# A minibinder for a MarR family regulator

The target was a MarR family EPS-associated transcriptional regulator from Pseudomonadota.

Target sequence: MTPAEQVHLRILRIVEEEPQINQRQLAERLGASLGKTNYLLKALLNKGYIKAGSFLRAEDKLKYAYLLTPEGLGAKLRLTRNYLARKEEEYVAMKVEIERMRAELAAQDDQGKETKH

Starting binder sequence: MLLERYQRALEQFREDNGFESEDDFFDDENDRQEQELLRAFFDEFFAEGGDISNYSEEEQQLLELFQAFYQDLQ

Co-folded model of the target and the binder:
Amino acid sequence: MTPAEQVHLRILRIVEEEPQINQRQLAERLGASLGKTNYLLKALLNKGYIKAGSFLRAEDKLKYAYLLTPEGLGAKLRLTRNYLARKEEEYVAMKVEIERMRAELAAQDDQGKETKH
Amino acid sequence: MLLERYQRALEQFREDNGFESEDDFFDDENDRQEQELLRAFFDEFFAEGGDISNYSEEEQQLLELFQAFYQDLQ
């Protein structure tokens, strides 16, 4: 899973949860500049994963909403499955390492008992 | 064709300043310069009436995204 795919997944999740998030708030959530955030959103728009819309509110300011397209929902699910599989592999590897360390310590305890005897 | 001119200017700016990947390009100075390009575009867009009806559906989506960016600069 590439860094770009990880960032895309994060954006798709955030936009689904907060469709009216502004780009400054999204940039904060991502730890990215405002310019980079706009660039990443453009990439998702070009891929057909999101749509953008605006509507007037008081004081002539626009309020924006982002929606995941069917393609965007599919991409989010695919990326989520890939991320989960990676995390499950890491979990298994961690369990194996823990068991190795426990066996090593148990062997040292037995060896220490013999040495003292 | 104002939107097309802006997109070309932005791409040229990135090329001139060594854009190779999104991770290497975006710093405070490059962001500031791109913001200036965006402000110049919307100053002209609104001076021409701010009418999106002549743009394709895909172009209108880009305009929505760029307007959101422009608003957040304010």
């Amino acid at each position: 899973m590439t860094p770009a795919e990880q960032v895309h997944l994060r954006i798709l999740r955030i936009v689904e949860e907060e469709p009216q998030i502004n780009q400054r708030q999204l940039a904060e959530r991502l730890g990215a500049s405002l310019g980079k955030t706009n660039y990443l959103l453009k990439a998702l728009l070009n891929k057909g994963y999101i749509k953008a819309g605006s509507f007037l509110r008081a004081e002539d300011k626009l309020k924006y909403a982002y929606l995941l397209t069917p393609e965007g929902l599919g991409a989010k699910l695919r990326l989520t499955r890939n991320y989960l599989a990676r995390k499950e592999e890491e979990y298994v590897a961690m369990k194996v390492e823990i068991e190795r360390m426990r066996a090593e310590l148990a062997a040292q305890d037995d060896q220490g008992k013999e040495t003292k005897h | 064709m104002l939107l097309e001119r802006y997109q070309r200017a932005l791409e040229q700016f990135r090329e001139d300043n060594g854009f190779e990947s999104e991770d290497d390009f975006f710093d405070d100075e490059n962001d500031r310069q791109e913001q200036e390009l965006l402000r110049a575009f919307f100053d002209e867009f609104f001076a021409e009436g701010g009418d999106i009806s002549n743009y394709s559906e895909e172009e209108q989506q880009l305009l929505e995204l760029f307007q959101a960016f422009y608003q957040d600069l304010q």

All structures and binding outcomes described here were computed predictions, not measurements.

## The binder's third helix and first loop

Glu22→Val/Glu64→Thr/Leu65→Met was predicted to bind worse than the starting sequence, which remained the working design. Binder Glu22 had rested on target Tyr39, binder Glu64 had hydrogen-bonded to target Ser54, and binder Leu65 had fitted against target Leu41, Lys42 and Tyr66. The variant could not be placed reliably, so no particular contact could be blamed.

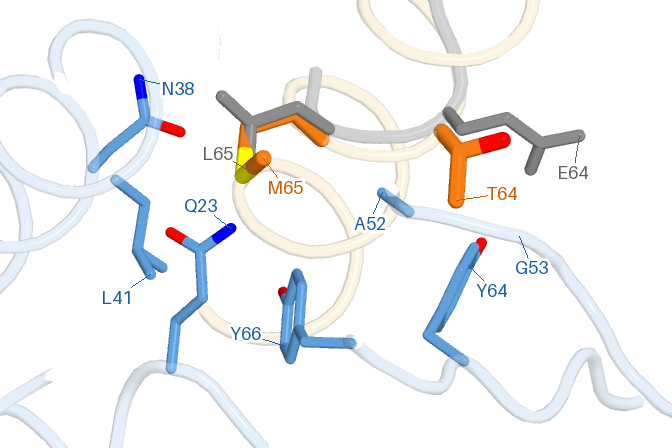
Leu65→Met/Glu64→Thr, with old side chains in gray, new ones in orange, and target residues including Leu41, Ala52 and Tyr66 in blue. These views use one predicted model apiece and draw its polar contacts as dashes; a bond that most other predictions lack is treated as absent in the text.

The next variant, Asp72→Pro, was a large regression in predicted binding and had no dependable pose. Binder Asp72 had hydrogen-bonded to the backbone of target Gln23 and Arg24. Proline has no carboxylate to accept such bonds and can also distort a helix; either effect may have mattered.

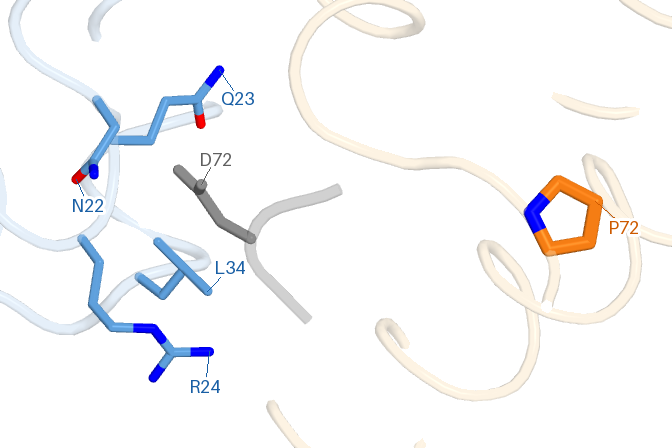
Asp72→Pro laid onto the earlier pose, beside target Asn22, Gln23, Arg24 and Leu34.

According to the prediction, Phe19→Val/Glu22→Lys/Phe69→Val bound far worse than the working design. Binder Phe19 and Glu22 had touched target Tyr39, while binder Phe69 had covered target Leu34, Gly35 and Asn38. The new arrangement was uncertain, but shrinking the aromatic side chains and putting a positive charge near target Lys36 were both plausible costs.

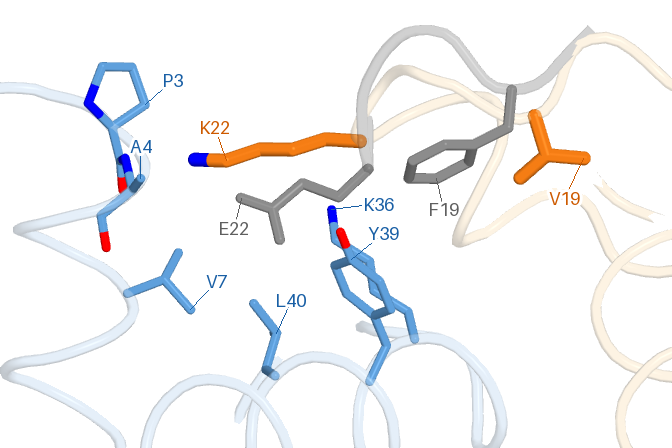
Glu22→Lys/Phe19→Val laid onto the earlier pose, near target Lys36, Tyr39 and Leu40.

Modelled binding after Glu22→Ile/Gln61→Lys/Leu73→Phe deteriorated sharply, and no convincing complex emerged. Binder Gln61 had lain against target Leu45 and Lys51 and hydrogen-bonded to the backbone of Ala52, so a lysine there may have met charge repulsion. The other replacements, beside target Tyr39 and Leu34, could also have contributed.

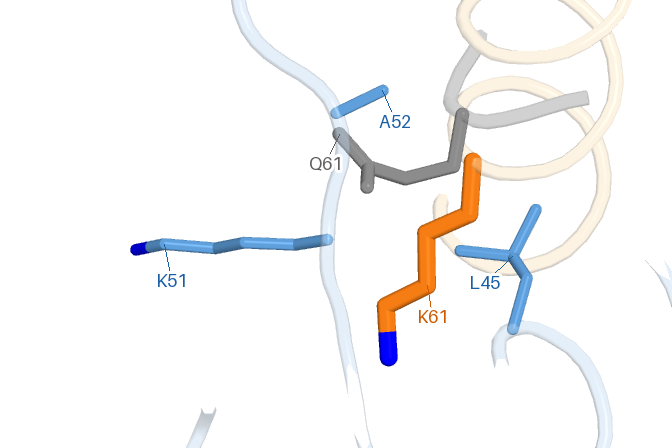
Gln61→Lys with target Leu45, Lys51 and Ala52.

The complex with Glu22→Asp/Phe66→Tyr/Gln67→Tyr was predicted to be tighter, and this variant became the working design. Binder Tyr66, with its added hydroxyl, hydrogen-bonded to target Lys42, against which phenylalanine had only packed. Binder Gln67 had touched target Tyr64, whereas its aromatic successor lay on the hydrophobic target residues Phe55 and Leu56. Binder Phe46 also reached Leu56, and binder Glu64 moved its hydrogen bonding from target Ser54 to the neighbouring backbone. The shorter binder Asp22 only grazed target Lys36 and Tyr39. A better fit around the target's Phe55 loop may explain the gain, although no replacement was tested alone.

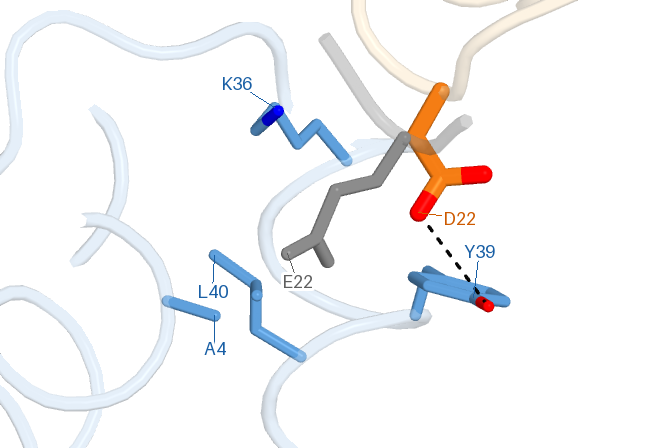
Glu22→Asp with target Ala4, Lys36, Tyr39 and Leu40.

## The target loop from Gly53 to Leu56

The predicted affinity of Phe26→His/Gln61→Trp/Tyr67→Ile trailed that of the working design. Binder His26 lacked phenylalanine's contact with target Tyr39. Binder Trp61 still touched target Lys51 but lost Leu45 and the hydrogen bond to Ala52, and binder Ile67 left target Phe55 and Leu56 for Tyr64. Each replacement gave something up, so the cost may have been shared.

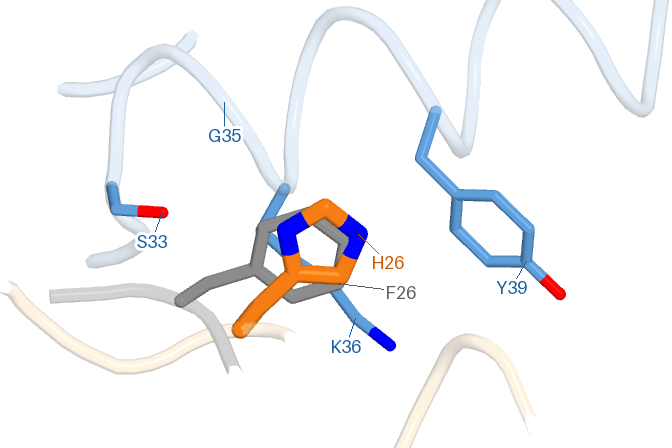
Phe26→His with target Ser33, Gly35, Lys36 and Tyr39.

For Arg14→Val/Phe45→Gln/Tyr67→Ile, the computed call was far worse binding. Binder Ile67 again met target Tyr64 instead of Phe55 and Leu56, the pose shifted, and binder Phe46 lost Leu56. Binder Arg14 and Phe45 had only brushed the target, and their replacements made no lasting contact. Removing the hydrophobic Phe45 might also have loosened the binder's own fold.

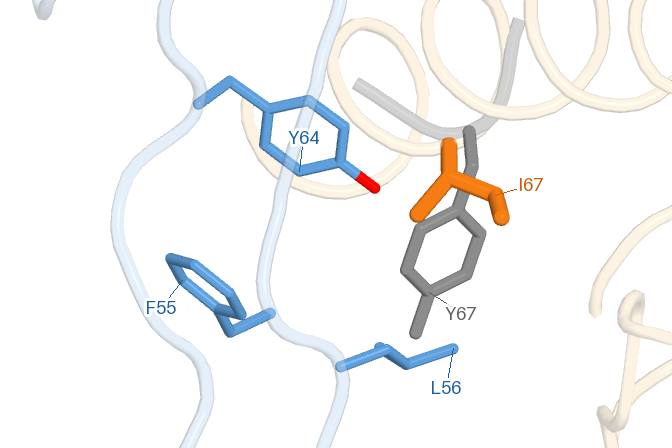
Tyr67→Ile with target Phe55, Leu56 and Tyr64.

Glu64→Tyr was a predicted regression from the working design. The binder's glutamate had hydrogen-bonded to the backbone of target Phe55 and Leu56, whereas tyrosine lay against target Ala52, Gly53 and Tyr64. Binder Phe46 and Tyr67 also lost their hold on the loop, suggesting that the carboxylate had helped position it.

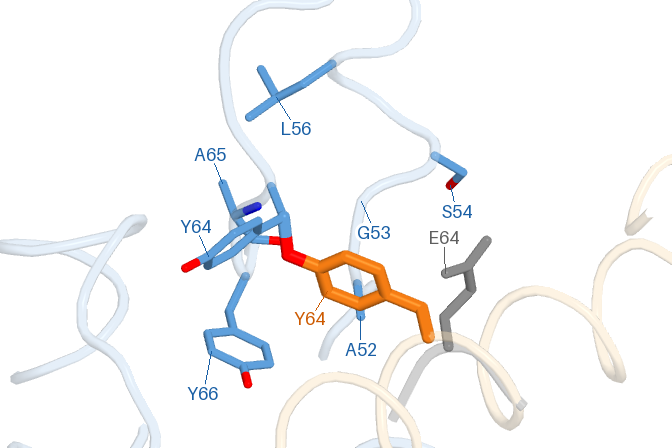
Glu64→Tyr near target Ala52, Gly53, Leu56 and Tyr64.

In the prediction, the Glu64→Arg variant bound far worse than the working design. Arginine touched target Ala52 and Phe55 without making the backbone hydrogen bonds, and binder Ala68 lost target Phe55. An arginine side chain donates hydrogen bonds, so it was probably ill suited to a site that favored an acceptor.

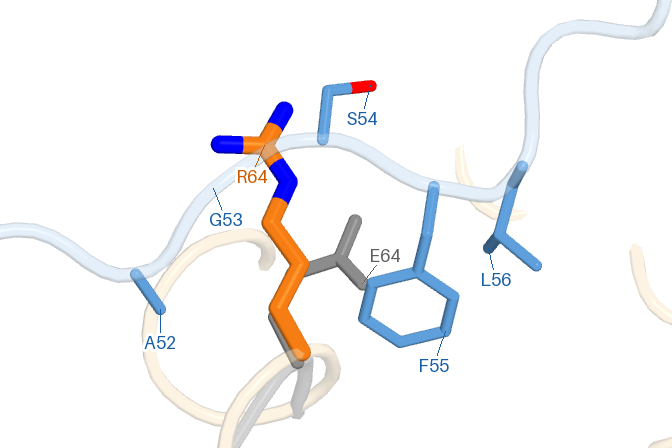
Glu64→Arg beside target Ala52 through Leu56.

Predicted binding after Glu64→Val deteriorated greatly. Valine lay against target Ala52, Ser54 and Tyr64, while the backbone hydrogen bonds and the loop contacts of binder Phe46 and Tyr67 disappeared. Aromatic, basic and small hydrophobic replacements had now all lost the same bonds, pointing to the carboxylate as the important feature.

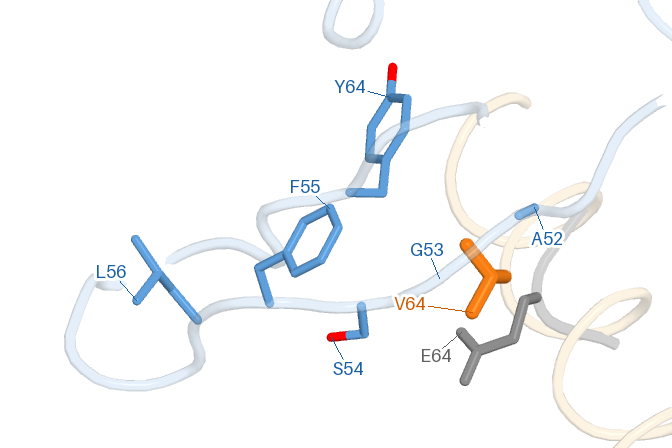
Glu64→Val near target Ala52, Ser54, Phe55, Leu56 and Tyr64.

## The target helix from Leu34 to Leu45 and its surroundings

The complex with Gln7→Glu was modelled as tighter, and the replacement joined the working design. Binder Gln7 had scarcely reached target Lys42, but glutamate formed a salt bridge with it. Because the two side chains are nearly the same size, the gain probably came from the complementary charge.

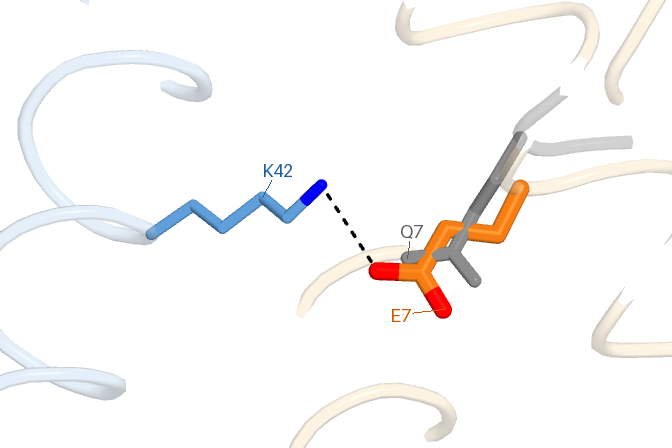
Gln7→Glu with target Lys42.

The computed affinity of Glu20→Thr/Glu29→Asp/Glu48→Gln fell far below that of the working design. Binder Glu20 had leaned on target Tyr39, a contact the shorter threonine did not keep. Binder Glu11 also lost its salt bridge to target Lys42, and binder Phe19 its backbone hydrogen bond to target Lys36. Binder positions 29 and 48 had no persistent target contact before or after, so any effect from them was presumably indirect.

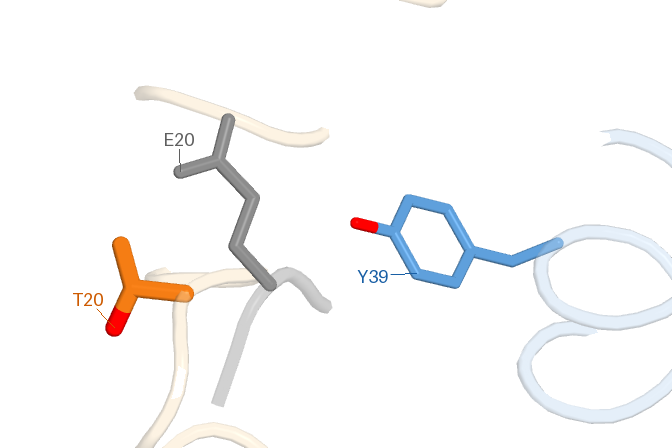
Glu20→Thr with target Tyr39.

For Glu20→Thr/Glu29→Asp/Glu34→Leu, the predicted call was worse binding. Binder Thr20 again missed target Tyr39, and binder Leu34, like the glutamate before it, only skimmed target Gly35. The salt bridge from binder Glu11 was lost, as was the hydrogen bond from binder Arg14 to target Asn38. The contributions of the replacements could not be separated.

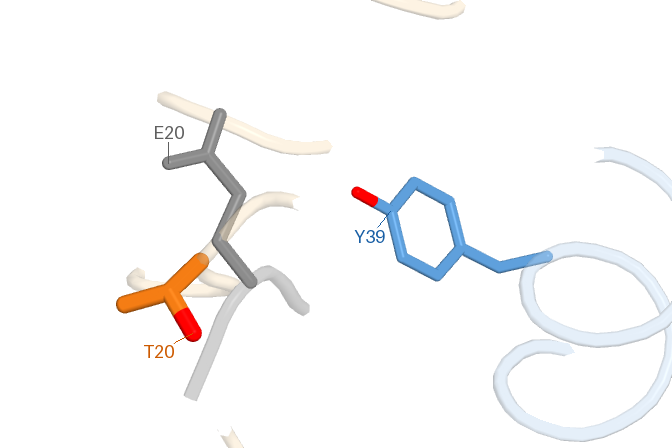
Glu20→Thr beside target Tyr39.

Glu34→Leu/Leu65→Asp/Phe69→Ser marked a large regression in modelled binding, with the binder in a different pose. Binder Asp65 left the site formed by target Leu41, Lys42 and Leu45 and hydrogen-bonded to target Gln23 and Tyr66. Binder Ser69 bonded to the backbone of target Arg24, and binder Leu34 met target Gly35 and Tyr39. These contacts apparently could not make up for the hydrophobic packing of the original leucine and phenylalanine.

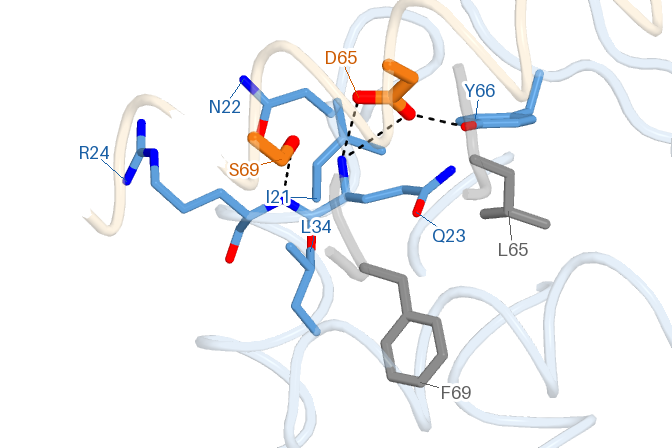
Leu65→Asp/Phe69→Ser, with the old binder laid onto the new pose, near target Gln23, Arg24, Leu34 and Tyr66.

According to the prediction, Phe46→Leu bound far worse than the working design. The binder's phenylalanine had reached target Leu56 from the second helix, and leucine did not maintain that contact. Hydrophobicity alone seemed insufficient here; the ring's reach or shape probably mattered.

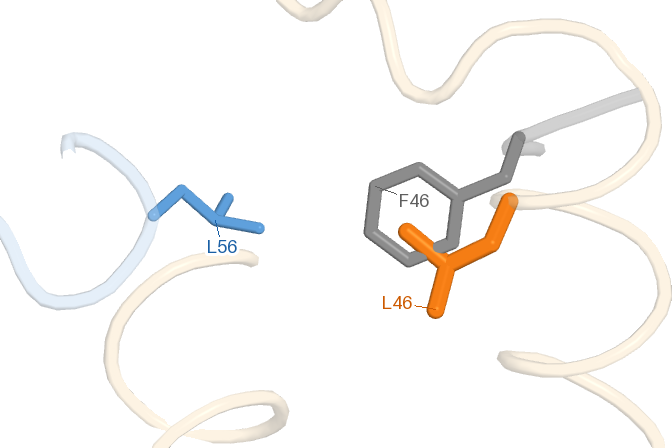
Phe46→Leu with target Leu56.

Computed binding after Glu15→Arg remained comparable, and the working design kept its glutamate. Neither side chain engaged the target consistently, which probably explains why reversing the charge was tolerated.

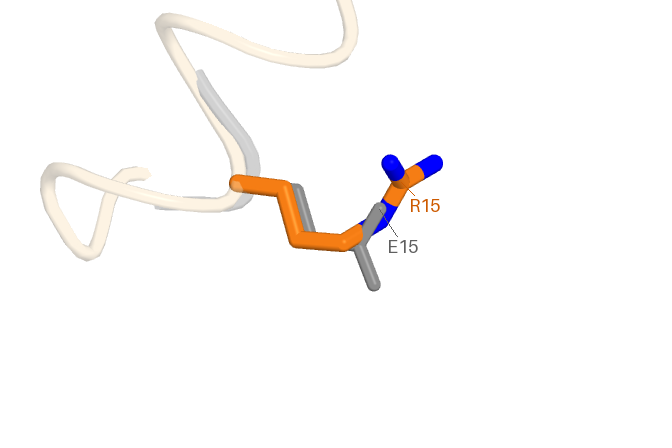
Glu15→Arg, with no target residue near enough to be drawn.

The complex with Gln61→Phe/Leu65→Val/Phe69→Asp was predicted to be much weaker, and its geometry was uncertain. The replacements removed the amide that had bonded to target Ala52, shortened the side chain facing target Leu41 and Leu45, and put a charge where a ring had covered target Leu34. Any of these could have been costly.

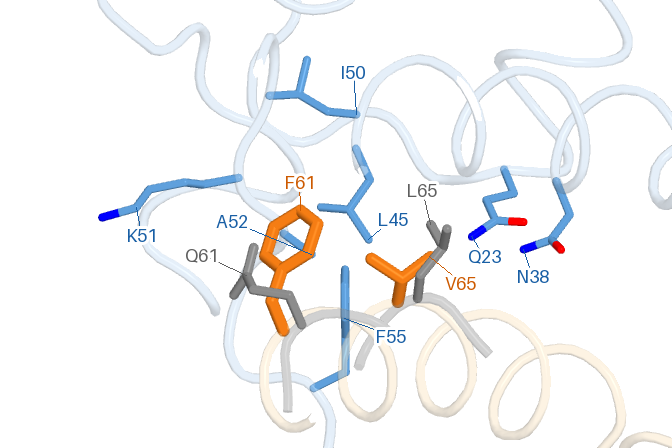
Leu65→Val/Gln61→Phe laid onto the earlier pose, near target Asn38, Leu45, Lys51 and Ala52.

The expected affinity conferred by Glu34→Leu trailed that of the working design. Binder Glu34 had made only a glancing contact with target Gly35, and leucine made none that persisted. Elsewhere, binder Glu11 and Arg14 lost their bonds to target Lys42 and Asn38, while binder Asp23 gained a salt bridge to target Lys36. The local contacts did not explain this rearrangement.

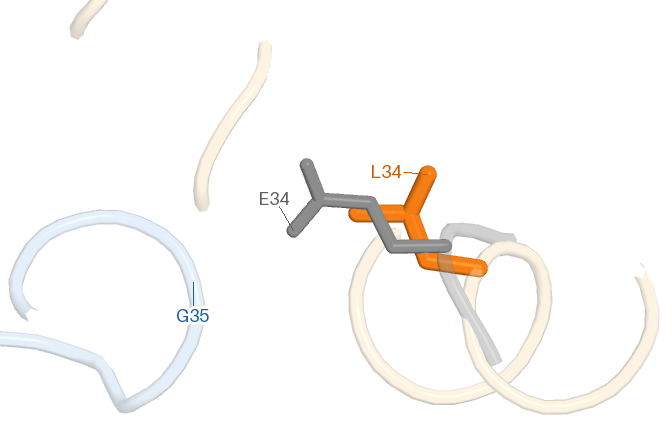
Glu34→Leu with target Gly35.

For Asp22→Tyr/Glu64→Val/Leu65→Gln, the modelled call was far worse binding, with a shifted pose. Binder Tyr22 exchanged aspartate's contact with target Pro3 for Ala4, Lys36, Tyr39 and Leu40. However, binder Val64 again lacked the hydrogen bonds to the target loop, and binder Gln65 bonded to target Asn38 and Tyr66 but lost Lys42 and Leu45. Glu64→Val had been very costly alone and may have accounted for much of the loss.

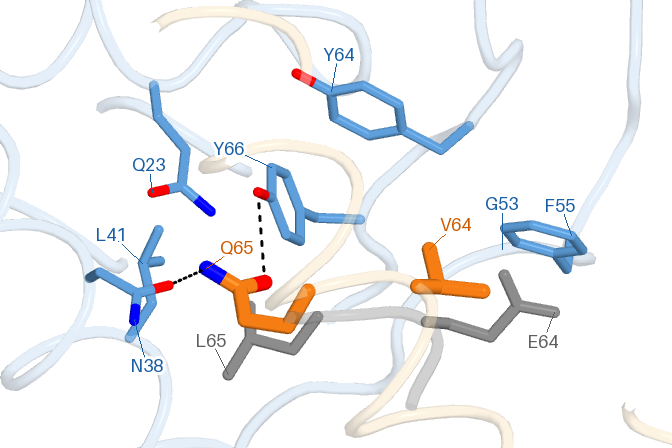
Leu65→Gln/Glu64→Val near target Asn38, Leu41, Phe55, Tyr64 and Tyr66.

## The interface as a whole

The best design carried Gln7→Glu/Glu22→Asp/Phe66→Tyr/Gln67→Tyr. It was predicted to bind far better than the starting binder, and its interface was modelled with confidence.

Final binder sequence: MLLERYERALEQFREDNGFESDDDFFDDENDRQEQELLRAFFDEFFAEGGDISNYSEEEQQLLELYYAFYQDLQ

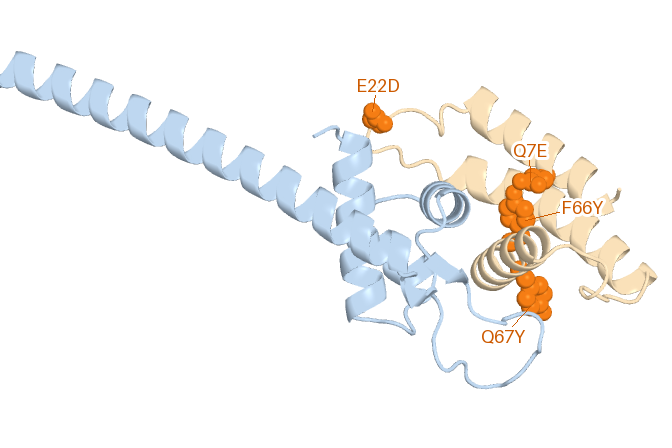
The final complex, with the target in pale blue, the binder in pale orange and the side chains that differ from the start as orange spheres.

At the target's Phe55 and Leu56, the predictions favored a binder glutamate at position 64 to bond with the backbone, flanked by aromatic rings at 46 and 67. At target Lys42, they favored an acidic side chain at binder position 7, accompanied by Glu11 and the hydroxyl of binder Tyr66. Single replacements directly supported binder Glu7, Phe46 and Glu64, as well as Asp72 over proline beside target Gln23 and Arg24. Support for the binder's Tyr67, a hydrogen-bonding amide at 61, and hydrophobic Leu65 and Phe69 against the target helix came only from combined replacements.

The predictions disfavored removing the carboxylate at binder position 64, shrinking the interface aromatics, making positions 65 and 69 polar, and placing proline at 72. Even at the margin, leucine at binder position 34 weakened predicted binding, whereas a charge reversal at 15 made little difference.